# Fitting a nanobody to the helix and strands of TusB

A surface that mixes charge and grease poses an awkward problem. Covering its hydrophobic side chains also strips water from the charged ones beside them, and that cost has to be repaid. The site here, on the sulfurtransferase complex subunit TusB from a Candidatus Bathyarchaeota archaeon, is such a surface: a helix carrying acids, a lysine and aliphatic residues, flanked by strands and loops.

Target: MNILGGVFLTDLLYFVTEKDPACITLASAHKNVDVGICLLQDAVYLGVQRQKDGAFNAAVKSGIPIYAAKRDVNLRGLEKLINSEIKLLDYSEIIDLVIKYNRVINM

Starting nanobody: QVQLVESGGGLVQVGGSLRLSCVVSGSFSDSYVLGWYRQAPGKRREMVADIYSSGFTDYAGSVKGRFTISRDNAKKTSYLQMNNVKPEDTGVYYCRLASDGYYWGQGTQVTVSS

Co-folded model of the target and the binder:
Amino acid sequence: MNILGGVFLTDLLYFVTEKDPACITLASAHKNVDVGICLLQDAVYLGVQRQKDGAFNAAVKSGIPIYAAKRDVNLRGLEKLINSEIKLLDYSEIIDLVIKYNRVINM
Amino acid sequence: QVQLVESGGGLVQVGGSLRLSCVVSGSFSDSYVLGWYRQAPGKRREMVADIYSSGFTDYAGSVKGRFTISRDNAKKTSYLQMNNVKPEDTGVYYCRLASDGYYWGQGTQVTVSS
């Protein structure tokens, strides 16, 4: 049984597919919810270690786990440029993320 | 019917170590995530660590480098090794299975004393 029927223990996984830092900012704004961010397709560029995307750094500082599809990183040649805080996952591991989180939001 | 039973909780001194176990029984999917959550008095339940069927692990920032989650698939058991414990680690620790649904254990109390 969840606390108060489970409403207050919502785990949210954001799938981000666009190179828009506002998506990271929105995901990071949640309180009282365990949030994860998974970068897909061109959104993997948001994870490249560059001069400042403040939204990405703020999310990491807040303890929000950030994942990225290894395939999408590799297809773009970003293996050595991706921020070390990002966990690179194959698609079977991404399915496991979906199992862990009870809600998935596509952006 | 899925059941989760935690054990290994108790009193531990600051800087000490404790190992929690979670034995899972019943029928569930081959693809699943085992996790540990904790709840301190007056606070919401928070994630501590997850271990995925692939072996991949996740940790809350507050426990990284101090806690290690592991699993023994043959025994359907999850372990949480808690090292260098701090007063803020005090709380009830719950095992969670995420599979075809979410299943929780009854919790085991961990109390960190100075």

Every structure and binding change below is a computational prediction, and none has been observed experimentally. Residues are numbered sequentially along each chain, without an antibody numbering scheme. Edits always belong to the binder, and each mutant is built on and compared with the running best, initially the starting nanobody.

## CDR2 and the target's strands

V33Q+F56I is probably a far worse binder. Before the edits, V33 in CDR1 rests against the target's K100, and F56 in CDR2 lies across the target's Y67, K87 and L89. The mutant cannot be placed with confidence. Isoleucine may cover the strands poorly, or glutamine may be too polar for its spot, but the two effects cannot be separated.

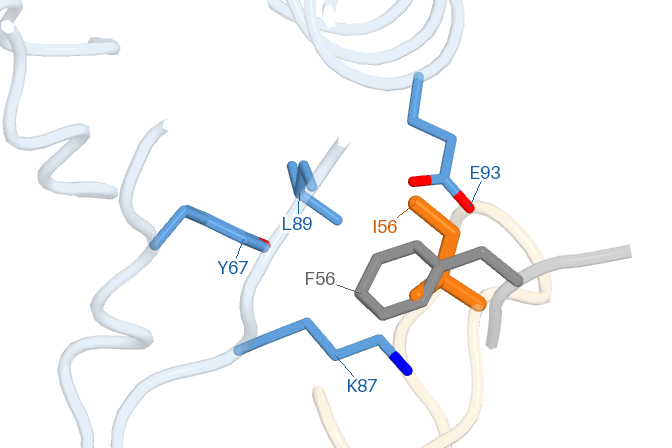
F56I beside the target's Y67, K87, L89 and E93, with the old side chain gray, the new one orange and target residues blue. Each close-up shows one of several predicted models, with close polar atoms joined by dashes; the description keeps to bonds found in a majority of the models.

Introduce F56Y+D58T+A98S and you get a large decline in predicted binding. The edits add a hydroxyl to the ring on the strands, remove D58's salt bridge to the target's K87, and make CDR3 more polar beside the target's I99. No reliable pose emerges to show which matters, and the starting design stays.

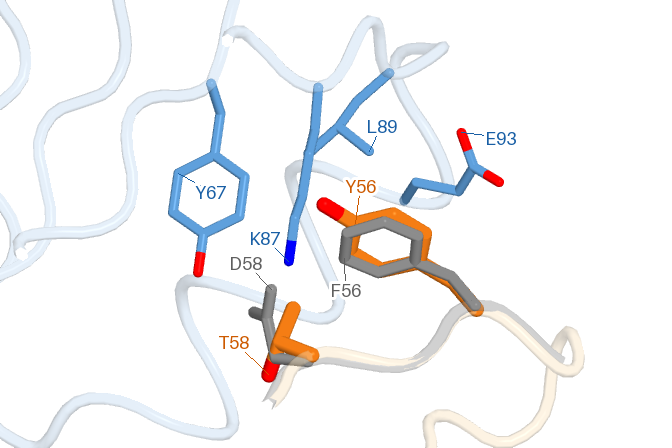
F56Y and D58T laid onto the earlier design's pose, near the target's Y67, K87, L89 and E93.

## CDR3, CDR1 and the helix

A98S+Y102W brings a predicted gain in affinity. In CDR3, Y102 hydrogen-bonded to the target's backbone from K100 to N102. Tryptophan keeps the bond to K100 and the packing on the target's N102, and spreads onto L9, T10 and D11. S98 touches the target's K100 as well as I99.

The pose shifts too, bringing the binder's F56 against the target's E93 and L97, and its T57 into a backbone hydrogen bond with K87. The broader indole is a plausible source of the gain, though neither edit is tested alone. Both enter the running best.

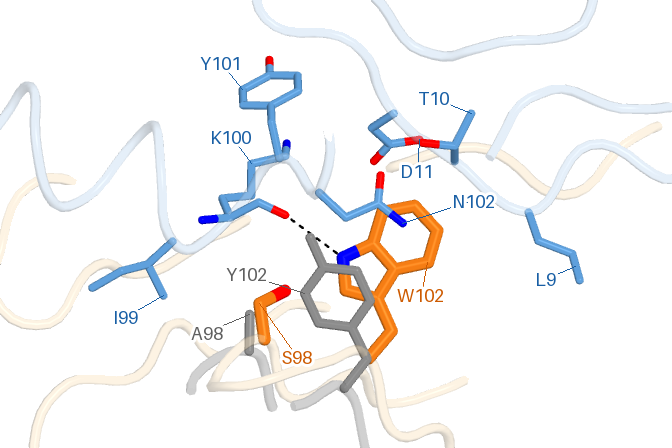
Y102W and A98S with the target's L9, T10, D11, I99, K100, Y101 and N102.

With S31R+L34F+Y52L, predicted binding improves on the running best. S31 in CDR1 only grazed the target's I99. Arginine forms a salt bridge with the target's D96, hydrogen-bonds to S92 and its backbone, and lies along I95 and I99. A long carbon stem ending in a positive charge suits this acidic, partly greasy helix.

In CDR2, L52 keeps the tyrosine's contacts with the target's D96 and L97 but gives up K100. The binder's position 34 makes no lasting contact before or after. The pose moves again, and the binder's S54 gains a hydrogen bond to the target's E93. All three edits carry forward and share the credit.

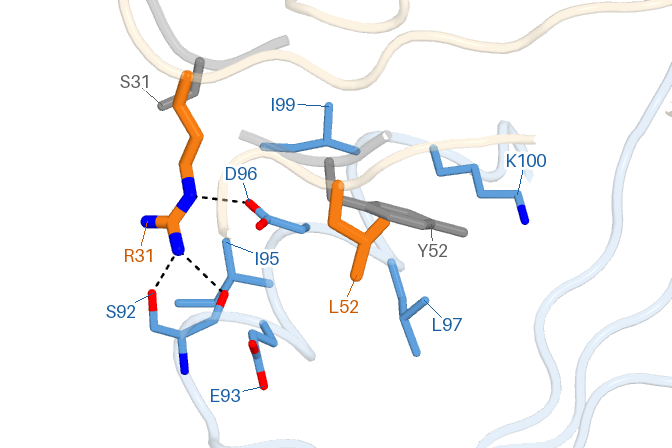
Y52L and S31R with the target's S92, E93, I95, D96, L97, I99 and K100.

## The helix's charged residues

S54R+R96E is probably a worse binder. R54 trades serine's hydrogen bond to the target's E93 for a salt bridge with D90. In CDR3, the binder's R96 had paired with the target's D11 and hydrogen-bonded to the K100 backbone, and glutamate does neither. The new ion pair apparently fails to make up for these losses.

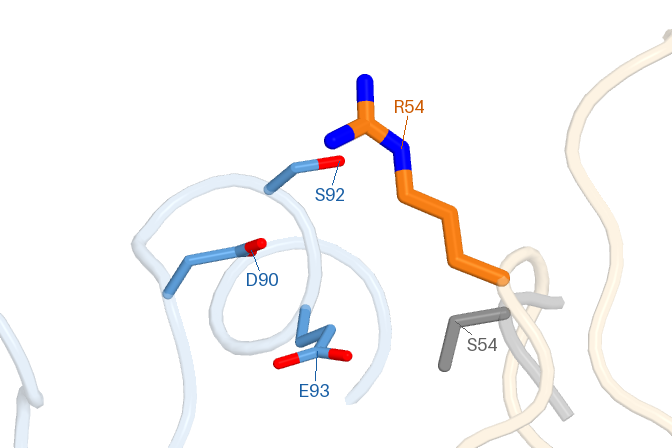
S54R near the target's D90, S92 and E93.

Make L52F+S53D+S54I in CDR2 and the result is a decline in modelled binding. F52 reaches the target's K100, and I54 packs against S92 and E93, but the hydrogen bond to E93 goes. D53 keeps a backbone hydrogen bond to the target's D96 while placing its own negative charge close by. That repulsion could outweigh the added packing.

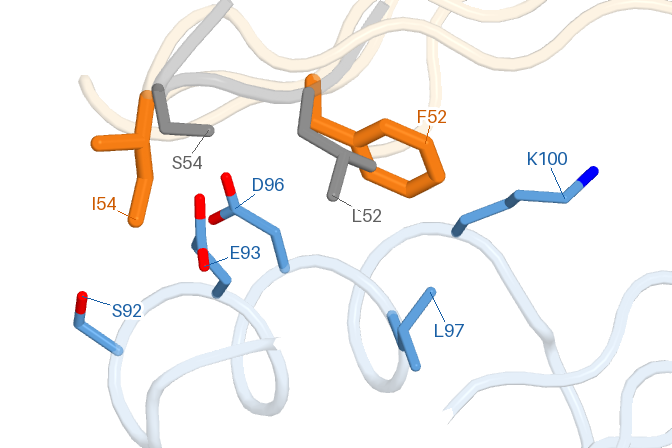
L52F and S54I with the target's S92, E93, D96, L97 and K100.

S53G gives a large predicted loss of affinity. The binder's backbone hydrogen bond from position 53 to the target's D96 disappears, although neighboring S54 picks one up. The binder's R31 also lets go of the target's S92 and I95. Glycine's flexibility may loosen the loop, an inference the contacts alone cannot confirm.

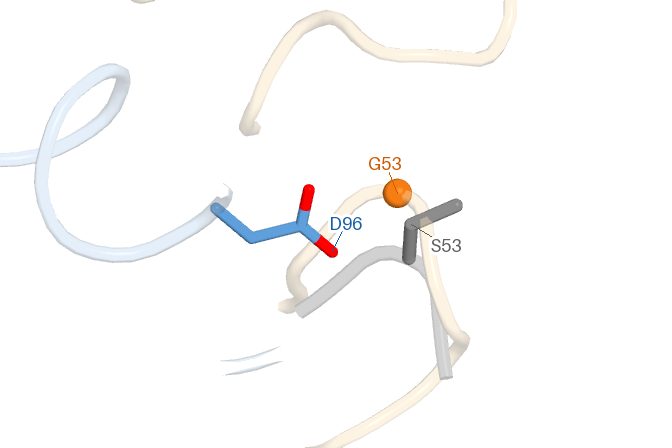
S53G beside the target's D96.

For D50S+R96E, predicted binding deteriorates sharply against the running best. D50 in CDR2 formed a salt bridge with the target's K100, which serine hardly reaches. E96 again lacks arginine's links to the target's D11 and the K100 backbone. Losing both ion pairs is a likely explanation, though D50's own share is unknown.

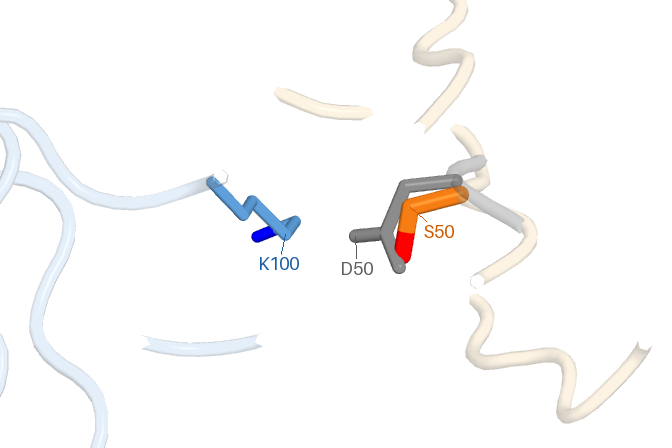
D50S beside the target's K100.

## The strand patch and the end of the helix

D58V is probably a better binder. The aspartate in CDR2 had a hydrogen bond to the target's Y67 and a salt bridge with K87. Valine simply packs against both, and the binder's F56 regains contact with the target's E93. An exposed salt bridge can be worth little once the cost of shedding water is paid, so a compact hydrophobe may suit the tyrosine ring and lysine stem better. V58 joins the running best.

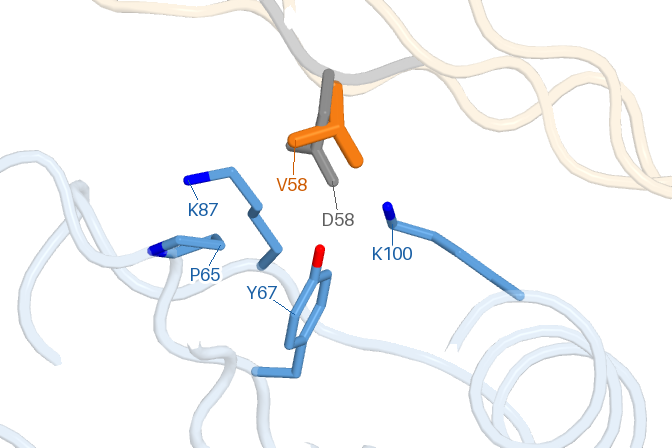
D58V with the target's P65, Y67, K87 and K100.

Introduce S98N and predicted binding declines. Asparagine keeps serine's packing on the target's I99 and K100 and adds a hydrogen bond to the K100 backbone. However, the binder's R96 loses its own bond to that backbone, while its V33 slips off K100 and its W102 off T10. The larger side chain seems to gain its bond at its neighbors' expense.

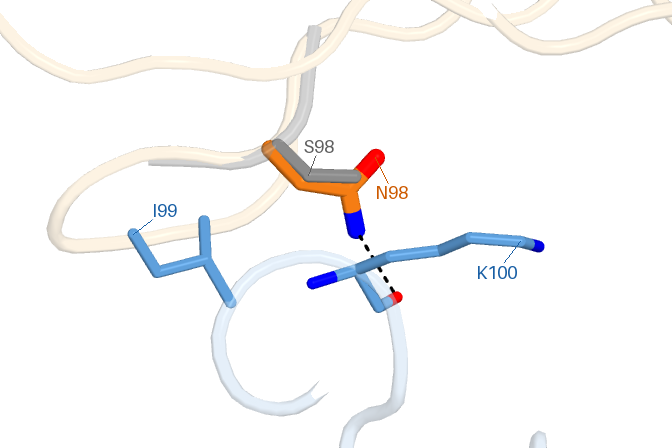
S98N with the target's I99 and K100.

S98G leads to a large loss in predicted affinity. Glycine removes the side chain that sat against the target's I99 and K100, and the model no longer settles on a pose. Taken with asparagine, this suggests that position 98 needs a small side chain, perhaps both to fill space and to restrain CDR3.

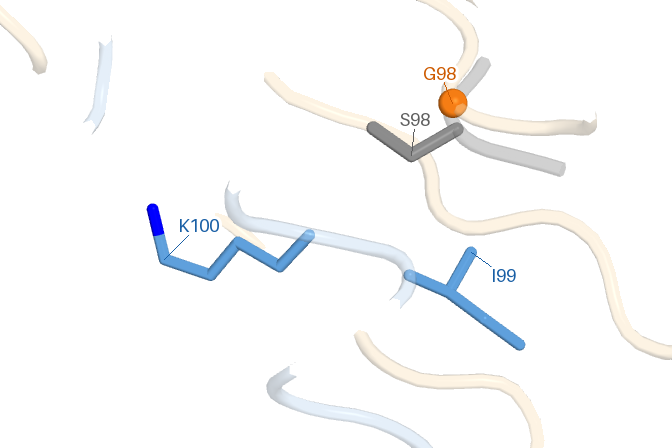
S98G with the target's I99 and K100.

Relative to the running best, L52M+F56R+S99N is expected to bind far more weakly. The binder's L52 lay against the target's D96, its F56 against K87, L89 and E93, and its S99 only brushed I99. The mutant's placement is uncertain. Replacing a ring with a positive charge near the target's K87 is one suspect among the three edits.

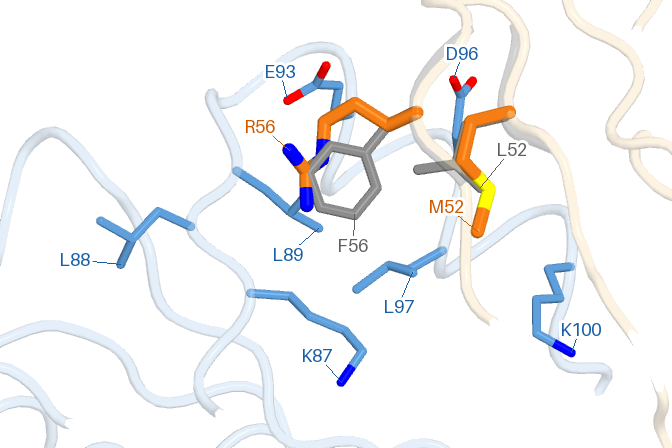
F56R and L52M laid onto the earlier design's pose, with the target's K87, L88, L89, E93, D96, L97 and K100.

V58W is probably a worse binder. Tryptophan leaves the target's Y67 and K87, where valine sat, and touches P65 instead. A new contact between the binder's framework M47 and the target's D34 does not rescue it. The indole appears too large for the spot that valine fills.

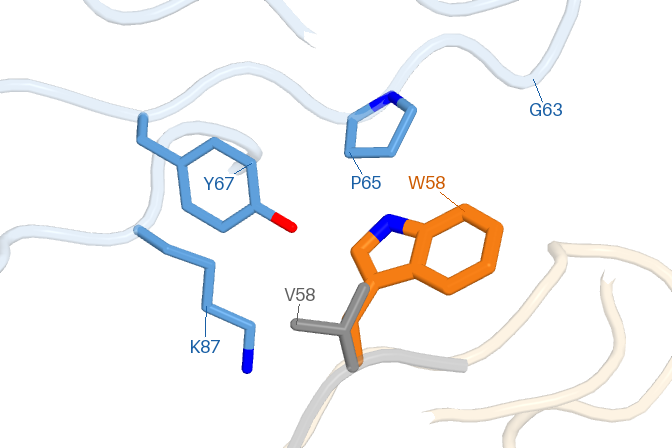
V58W with the target's G63, P65, Y67 and K87.

## The target's loops and the middle of the helix

Put in W102G+Y103N and modelled binding falls steeply. Glycine removes the CDR3 indole that covered the target's L9, T10, D11 and N102, and no dependable pose remains. The binder's Y103 had no persistent target contact, which makes the lost tryptophan the likelier cause, although Y103 could help shape the loop.

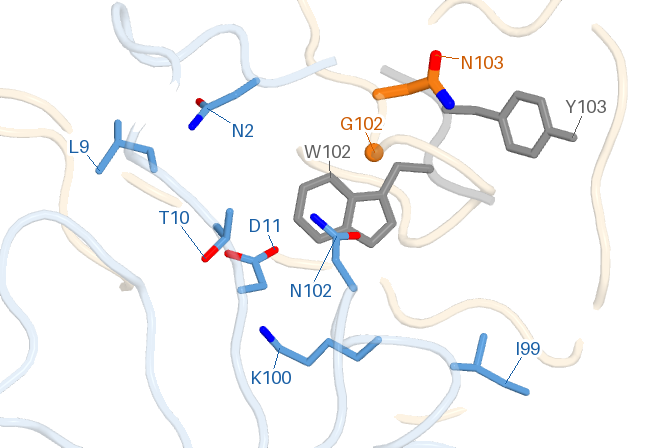
W102G and Y103N with the target's N2, L9, T10, D11, I99, K100 and N102.

S53Y leaves predicted affinity about level, and the running best keeps its serine. Tyrosine preserves the backbone hydrogen bond to the target's D96. The binder's R31 loses its contacts with the target's S92 and I95, as it did with S53G, so that loss alone is unlikely to explain glycine's result. Backbone geometry seems to matter more at 53 than side-chain bulk.

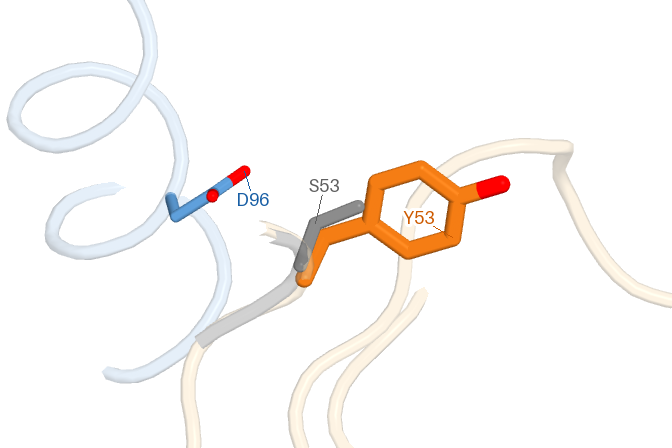
S53Y beside the target's D96.

With R31I+S53Y+F56M, predicted binding deteriorates greatly, and no trustworthy pose is found. Isoleucine cannot make arginine's salt bridge to the target's D96, and methionine replaces the flat ring on K87, L89 and E93 with a flexible chain. Since S53Y is roughly neutral alone, suspicion falls on the other two edits or on the combination.

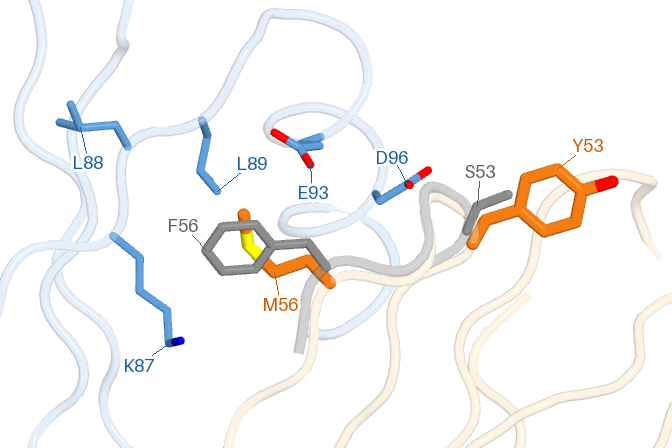
F56M and S53Y with the target's K87, L88, L89, E93 and D96.

S98D+W102N is probably a far worse binder. Aspartate brings a charge to the spot against the target's I99 and K100, while asparagine offers little of tryptophan's surface to the L9 to D11 loop. Either could be costly, and the pose is too uncertain to say more.

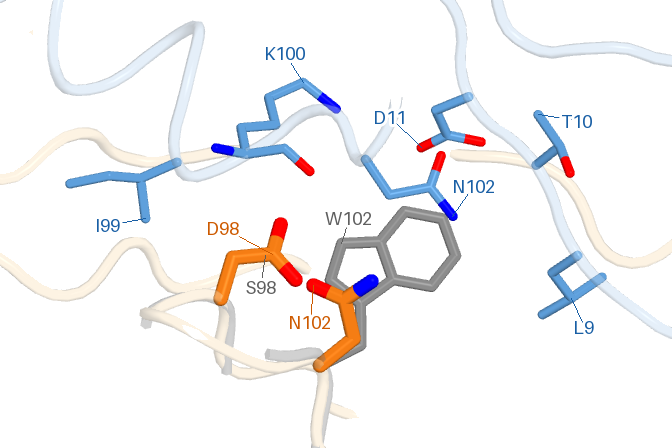
W102N and S98D laid onto the earlier design's pose, with the target's L9, T10, D11, I99, K100 and N102.

Introduce R96I and you get weaker predicted binding. Isoleucine makes no sustained target contact, so the salt bridge to the target's D11 and the bond to the K100 backbone both go. The binder's V33 and W102 also lose contact with K100 and T10, respectively. This single edit suggests that arginine earns its place despite sitting near K100's positive charge.

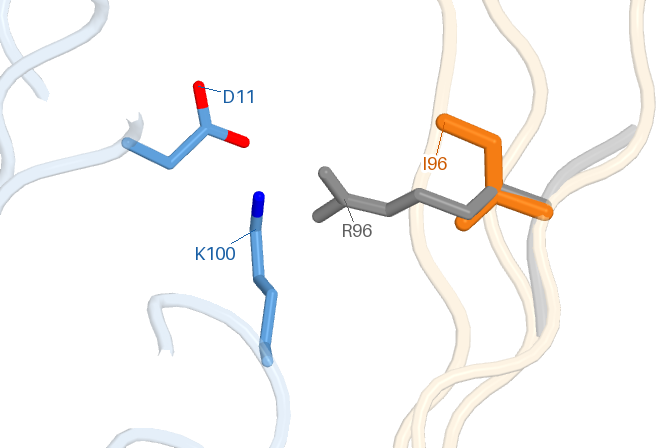
R96I with the target's D11 and K100.

D50W+W102M produces a large predicted loss of affinity. It replaces the acid paired with the target's K100 with a bulky ring, and the indole on the target's loops with a slimmer chain. Without a credible pose, the damage cannot be divided between them.

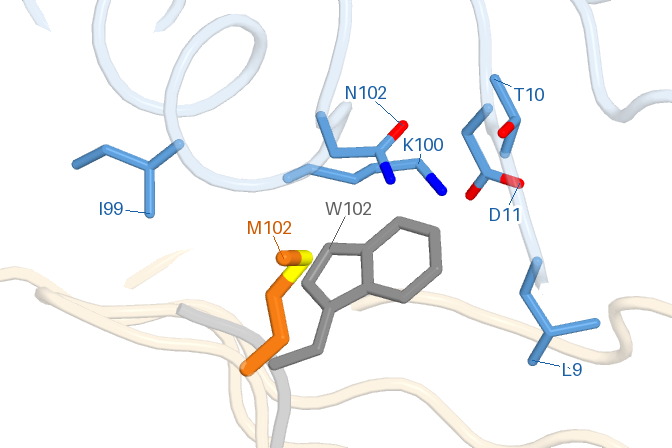
W102M laid onto the earlier design's pose, with the target's L9, T10, D11, I99, K100 and N102.

## The whole interface

The best design overall carries S31R+L34F+Y52L+D58V+A98S+Y102W. It is predicted to bind far better than the start, with a confidently modelled interface.

Final nanobody: QVQLVESGGGLVQVGGSLRLSCVVSGSFSDRYVFGWYRQAPGKRREMVADILSSGFTVYAGSVKGRFTISRDNAKKTSYLQMNNVKPEDTGVYYCRLSSDGWYWGQGTQVTVSS

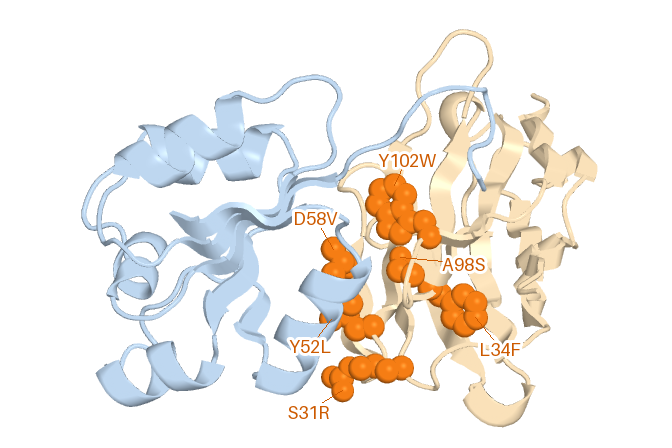
The final complex, with the target pale blue, the binder pale orange and the side chains that differ from the start as orange spheres.

Along the helix, the predictions favor complementary charges: the binder's R31 facing the target's D96, and its D50 facing K100. The binder's R96 links the target's D11 to the K100 backbone, and has the more direct support of a single edit. Beside it, position 98 does best with a small side chain such as serine.

On the flanks, they favor fitted packing: tryptophan at binder position 102 over the target's loops, and phenylalanine at 56 with valine at 58 on the strands. Every mutant that replaces F56 or W102 fares far worse in the model, though always with other edits present. Between the flanks, the binder's L52, the S53 backbone and the S54 hydroxyl meet the target's D96 and E93.

The predictions argue against glycine at binder positions 53 and 98, asparagine at 98, tryptophan at 58, losing the arginine at 96 and, more tentatively, an acid beside the target's D96. In these models a new salt bridge or hydrogen bond is no guarantee of a gain, so check what it displaces.